# Editing an antibody Fv against the repressor SmtB

The surface this antibody covered on SmtB, an HTH-type transcriptional repressor from Corynebacterium, was mostly helical, with smaller contributions from loop and strand residues. It mixed nonpolar side chains such as alanine, leucine and isoleucine with charged glutamates and arginines.

Target sequence: MPEHTDASSALHAHNRAASTVLGALGSEIRISILALLIEREYLVSELVTQLHRPQPLISQHLRVLKNAGIVVSHPQGRSRCYRLRTPELSDLFREIISLAATAHQYLPPATSAHTATQSDVD

Starting Fv: VH: QVQLQESGPGLVKPSETLSLTCTVSGFSVSLYYRHWVRQAPGKGLEWLGVIFETWLINYNTPFTSRLTISVDTSKNQFSLKLSSVTAADTAVYYCARSRRGAFDHWGQGTLVTVSS VL: EIVLTQSPDFQSVTPKEKVTITCRASQSVGSTLHWYQQKPDQSPKLLIKHATTLVSGIPSRFSGSGSGTDFTLTINSLEAEDAATYYCQQPRSFPITFGQGTKLEIK

The predicted pose of the binder on its target:
Amino acid sequence: MPEHTDASSALHAHNRAASTVLGALGSEIRISILALLIEREYLVSELVTQLHRPQPLISQHLRVLKNAGIVVSHPQGRSRCYRLRTPELSDLFREIISLAATAHQYLPPATSAHTATQSDVD
Amino acid sequence: QVQLQESGPGLVKPSETLSLTCTVSGFSVSLYYRHWVRQAPGKGLEWLGVIFETWLINYNTPFTSRLTISVDTSKNQFSLKLSSVTAADTAVYYCARSRRGAFDHWGQGTLVTVSS
Amino acid sequence: EIVLTQSPDFQSVTPKEKVTITCRASQSVGSTLHWYQQKPDQSPKLLIKHATTLVSGIPSRFSGSGSGTDFTLTINSLEAEDAATYYCQQPRSFPITFGQGTKLEIK
């Protein structure tokens, strides 16, 4: 939530970019893709094999991550290889997972169905 | 301080199951890729397998039918079970953590001897 | 499976001289190649990650180079404490593999 923003379009663009990045992380399959990518780069076919998901679905989610600036790709032979845009993103991912595990520890399981309480600012 | 420590029996009889535990401190076992690696006396390093979280598991091909890696997050531990052992399984066993594929922290290793 | 072949298997070296160890991969690993030092009765120690990046706390006499299939570990002025076995390792593809090792001895 932007804090005390005036009508400046530069401030809103910054917050919109941050929102886009966070939204790209808001998917279990994209979290699983990132769990692989924090360790090394992968071909699309390797991600398909590791996650046991159809290639069109994996490619769709990679596109979301790429458009958000989280991953990049490069050609490798006749295939395409994906990696984190910067190595520092792996530490950020671990911090997010650590926060989620800590938060889950203090919440009753029954609140997960409503987890809309995490959106008390939505 | 990141630390890993192997524990378990140093002597296992042929055909039985080798069982080891790696106790971890200074990081959460679930947040990093964790591996088992072994080294037979006078030989090189041999990767056995890896686990991330509780679900992302890969084993080295010769071991796929005999090896189980598991995690106990409540104790911050992960474990190795290798069934049907023979003298060829005598080795120093290491647990290790990786970051971006590099093994940046290793346990001190524990020798397991397979003998009658 | 990506096979890593190190050369030489053994080398006896005079202190203060330059040492070069090579590692050849059977398939390209890009820059995803790491080097370890192992002294007798000790765990391996990470020296170089991602082919060229010196790990914090490792002396600057160590360096790594290469990409793709051909990699080199260099010790520019050998110290007595560098007597050890050295391994390359690739995690680009499962199974993760190590080179067979290069043992350095001091003359």

Residues are numbered sequentially along each chain. Antibody residues carry the label VH or VL, and unlabelled residues belong to the target. All structures and binding effects here were model predictions, and experiments might show something different.

## VH Y32M

The first mutant put methionine in place of VH Y32, a CDR-H1 tyrosine that lay against target R94. Predicted affinity decreased sharply, and the starting design was retained. The mutant could not be placed reliably on the target, so its contacts were unknown. A flat ring may have supported the arginine in a way that a flexible chain could not.

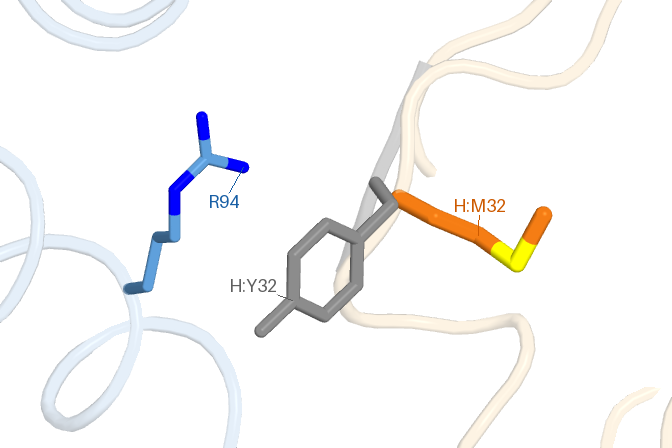
VH Y32M beside target R94, with the old side chain in gray, the new one in orange and the target in blue. Only one of the repeated predictions is pictured each time, with dashes for its possible hydrogen bonds; a bond that most other predictions lack is treated as absent in the text.

## VH R99D

In CDR-H3, VH R99 formed a salt bridge with target D91 but also sat near the positive charge of R94. Changing it to aspartate increased predicted affinity, and this mutant became the best design so far. VH D99 now formed a salt bridge with R94. Turning that repulsion into an attraction apparently outweighed losing the pairing with D91.

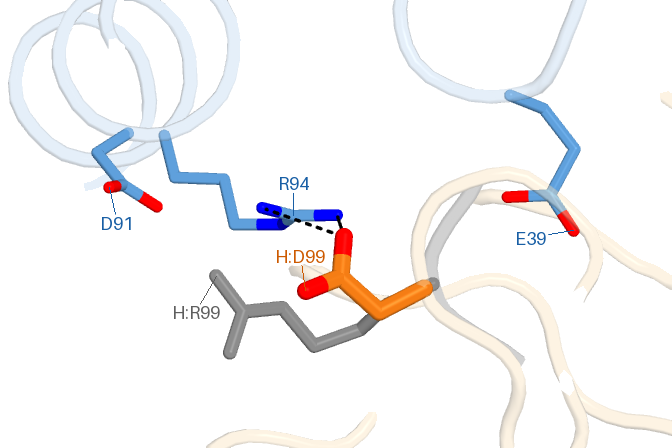
VH R99D with target E39, D91 and R94.

## VH Y32F

This edit removed the hydroxyl from VH Y32, whose side chain rested on R94. Predicted affinity was essentially unchanged from the best design so far, and tyrosine stayed. Phenylalanine made the same contact with R94. Read alongside the methionine mutant, this suggested that the aromatic ring mattered and the hydroxyl was dispensable.

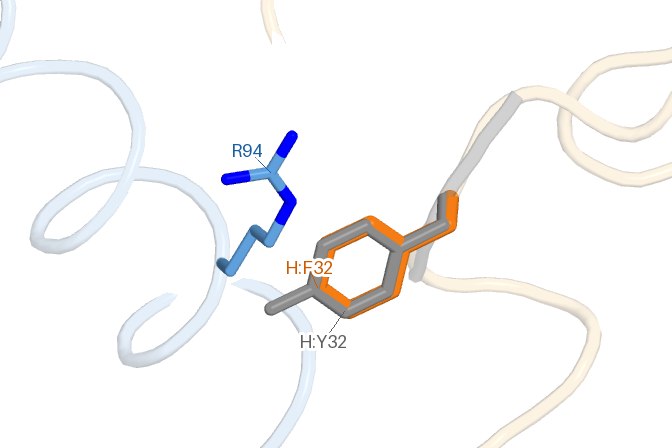
VH Y32F next to target R94.

## VH R100Y

VH R100, which touched P87 and hydrogen-bonded through its backbone to E39, was replaced by tyrosine. The edit left predicted affinity about level and was not kept.

The tyrosine lay against I38 and L84 and made a backbone-to-backbone hydrogen bond with I38. Elsewhere, hydrogen bonds appeared from VH H35 to E39 and from VH D99 to S90, while the one from VH N58 to Q50 disappeared. These gains and losses may have roughly cancelled.

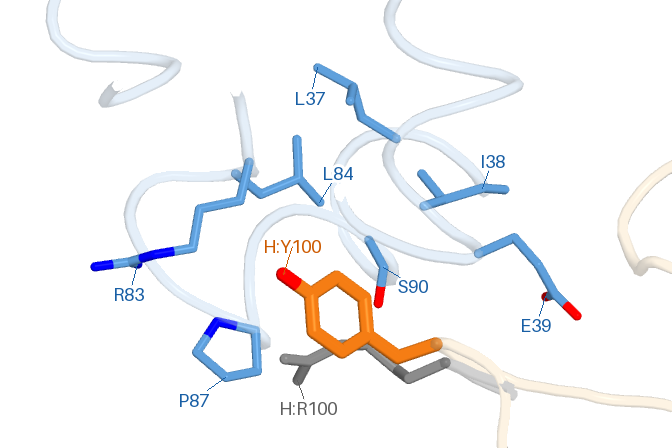
VH R100Y among target residues including I38, E39, L84 and P87.

## VH Y33R

Arginine was substituted for VH Y33, which hydrogen-bonded to the backbone of A35 and pressed against I38 and E39. A large decrease in predicted affinity followed, so tyrosine remained. The modelled complex was too uncertain to show new contacts. Any attraction to E39 probably could not replace the fit of the tyrosine against this helix.

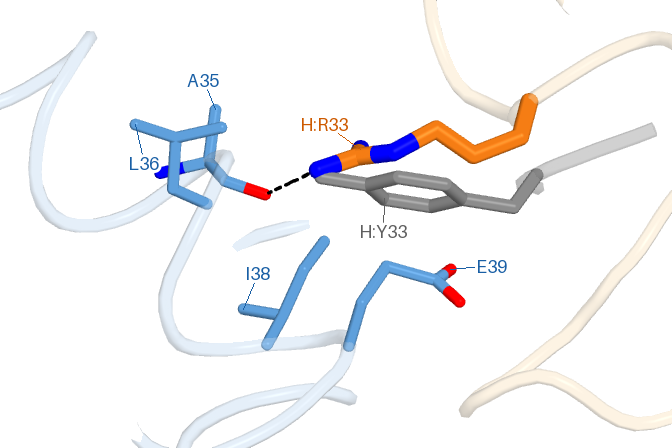
VH Y33R with target A35, L36, I38 and E39.

## VH G101Y

VH G101 used its backbone to hydrogen-bond with E39, including the glutamate's own backbone. With tyrosine there, predicted affinity decreased steeply, and the edit was dropped. No dependable binding arrangement emerged. One plausible explanation was that the loop approached the target too closely to leave room for a ring.

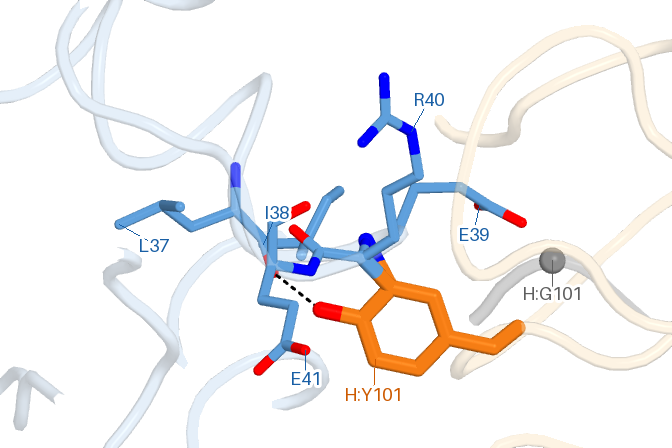
VH G101Y beside the target stretch from L37 to E41.

## VH G101S

Serine, a much smaller residue, was next placed at VH G101, the glycine bonded to E39. This too greatly decreased predicted affinity and was discarded. The mutant's position on the target was again uncertain. Because serine adds so little bulk, the site may have been extremely tight, or the loop may have needed backbone angles that only glycine adopts easily.

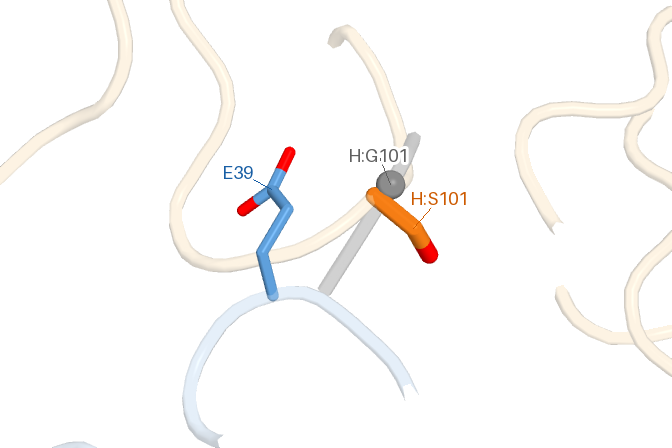
VH G101S overlaid on the earlier design's pose, with target E39.

## VH G101I

The same glycine next to E39 was changed to isoleucine, which is branched and nonpolar. Predicted affinity fell far below that of the best design so far, and glycine stayed. There was no trustworthy complex to inspect. Aromatic, small polar and aliphatic replacements had all fared alike, suggesting that the difficulty lay in having a side chain at all.

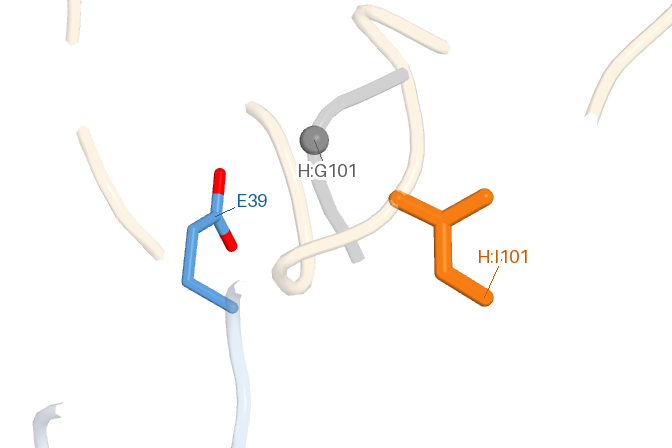
VH G101I superimposed on the earlier design's pose, near target E39.

## VL F94D

In CDR-L3, aspartate replaced VL F94, which only grazed R40 and Y42. Predicted affinity increased, and the edit was carried forward with VH R99D. The aspartate made only marginal contact with R40, so direct contacts did not explain the gain. A negative charge near that arginine may have helped at longer range.

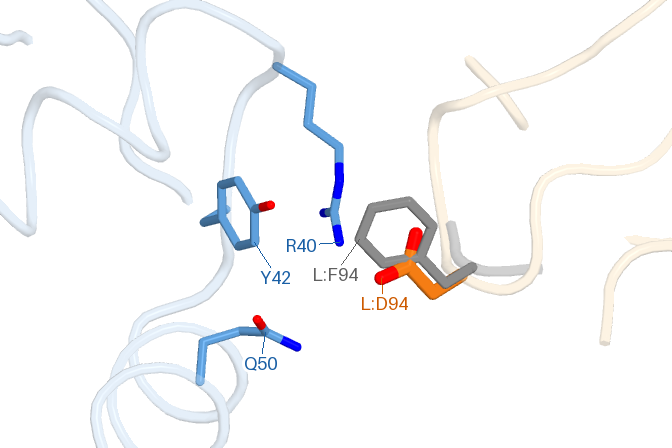
VL F94D with target R40, Y42 and Q50.

## VH S98K

VH S98, a hydrogen-bond partner of E39, was changed to lysine. The result was a large decrease in predicted affinity, and serine was retained. The prediction did not settle on a reliable structure. Although lysine complements glutamate in charge, it was probably too long for a spot where several antibody residues already crowded around E39.

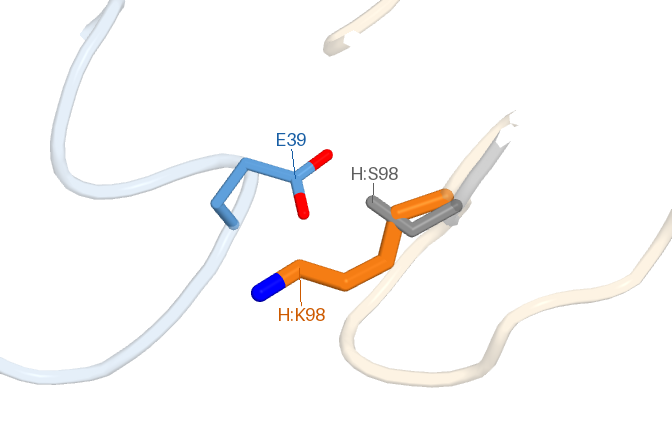
VH S98K beside target E39.

## VL P91N

Asparagine took the place of VL P91, which in the best design so far only brushed R40. This mutant showed increased predicted affinity, and the edit was kept. VL N91 lightly touched E39 and R40, while neighbouring VL R92 lost its packing and salt bridge with E41. The contacts did not account for the improvement, though removing proline's constraint may have let the loop relax.

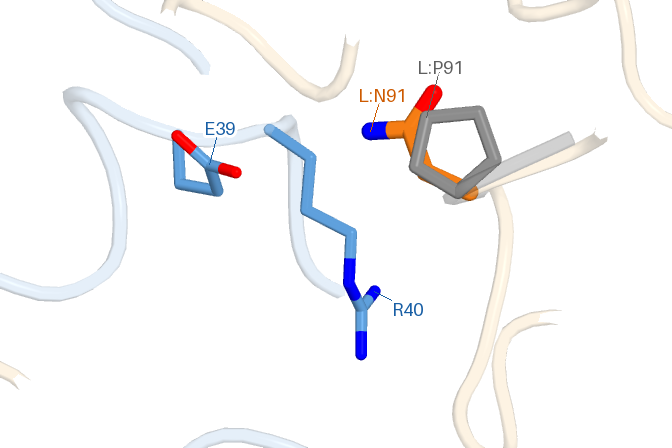
VL P91N with target E39 and R40.

## VH S30L

VH S30, which had no consistent contact with the target, became leucine. An increase in predicted affinity made this the best design so far. The leucine just reached A101, and adjacent VH L31 gained packing against R94, although VH G101 lost its backbone-to-backbone bond with E39. The benefit may have come from CDR-H1 sitting more snugly along the helix.

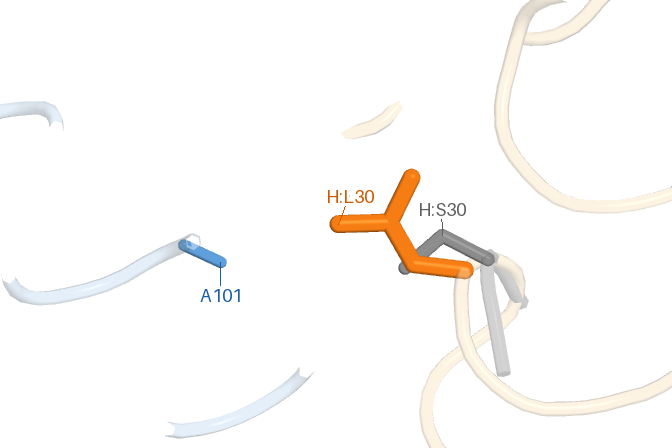
VH S30L near target A101.

## VH D99W

Tryptophan was substituted for VH D99, the salt-bridge partner of R94. Predicted affinity decreased substantially, so aspartate stayed.

The tryptophan lay against I38, S90 and R94 and hydrogen-bonded to D91. Among other shifts, VH F52 traded F93 for I97, and VH L31 lost its backbone hydrogen bond to R94. Both arginine and tryptophan had engaged D91 yet ranked below aspartate, which suggested that a negative charge facing R94 was worth more than broader contact.

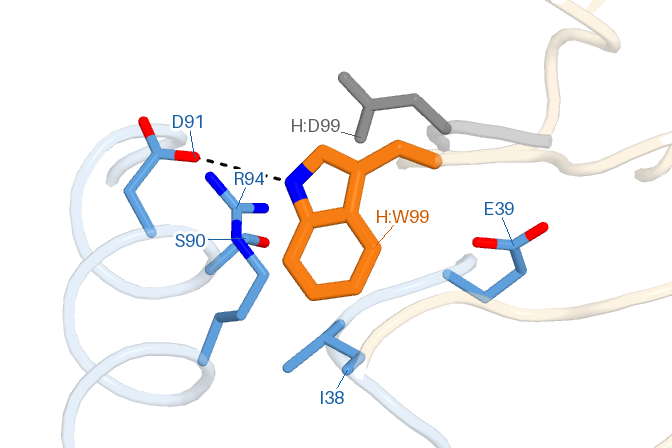
VH D99W with target I38, E39, S90, D91 and R94.

## VH Y33V

This edit shortened VH Y33, with its hydrogen bond to A35 and packing against I38 and E39, to valine. It caused a steep decrease in predicted affinity and was not adopted. Valine retained only the E39 contact. Nearby, VH F52 shifted from A35, I38 and F93 to L36 and E39, while VH E53 met F93. The tyrosine therefore seemed both to grip the helix and to position VH F52.

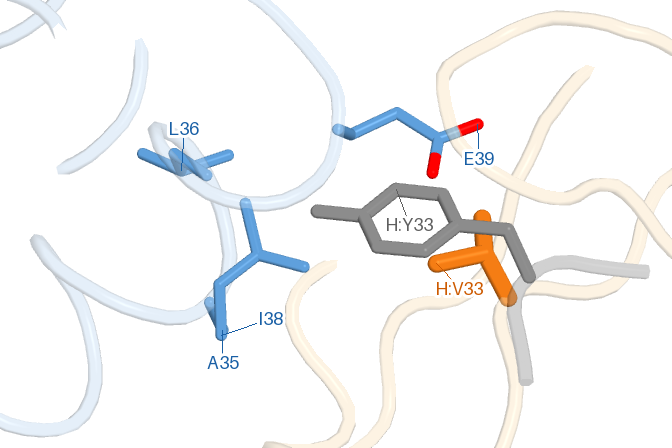
VH Y33V with target A35, L36, I38 and E39.

## The final design and what SmtB wants from a binder

The best design overall was VH S30L + VH R99D + VL P91N + VL F94D, with a predicted affinity far above that of the start.

Final Fv: VH: QVQLQESGPGLVKPSETLSLTCTVSGFSVLLYYRHWVRQAPGKGLEWLGVIFETWLINYNTPFTSRLTISVDTSKNQFSLKLSSVTAADTAVYYCARSDRGAFDHWGQGTLVTVSS VL: EIVLTQSPDFQSVTPKEKVTITCRASQSVGSTLHWYQQKPDQSPKLLIKHATTLVSGIPSRFSGSGSGTDFTLTINSLEAEDAATYYCQQNRSDPITFGQGTKLEIK

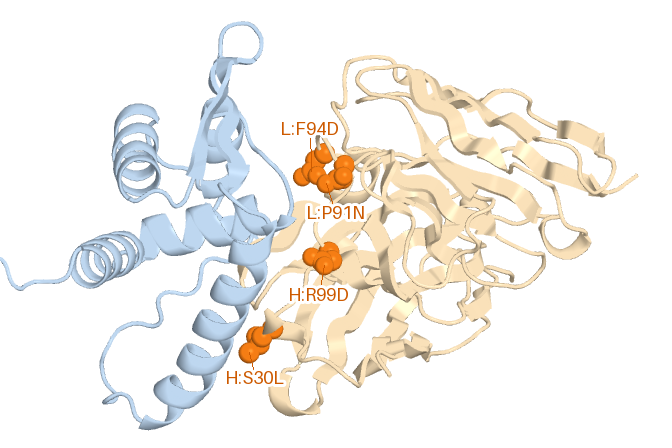
The whole final complex, with the target in pale blue, the antibody in pale orange and side chains that differ from the start as orange spheres.

The predictions favored an interface built around target E39 and R94. Near E39, they preferred tyrosine at VH 33, a small hydrogen-bonding serine at VH 98 and glycine at VH 101. At R94, they favored an aromatic ring at VH 32 and aspartate at VH 99, supported by VH L31. VH 100 accepted either arginine or tyrosine.

VH F52, VH W55 and VH L56 covered a nonpolar patch that included A35, L36, I38, L51 and F93, while VH N58 bonded to Q50 and VL R92 paired with E46. These positions were never edited, so their preferences remained untested. At the margins, the predictions favored leucine at VH 30, asparagine at VL 91 and aspartate at VL 94, for less certain reasons.

They disfavored removing the ring at VH 32 or VH 33, lysine at VH 98, a positive or bulky residue at VH 99, and every side chain tried at VH 101. An opposite charge alone was no guarantee of higher predicted affinity, probably because the side chain also had to fit.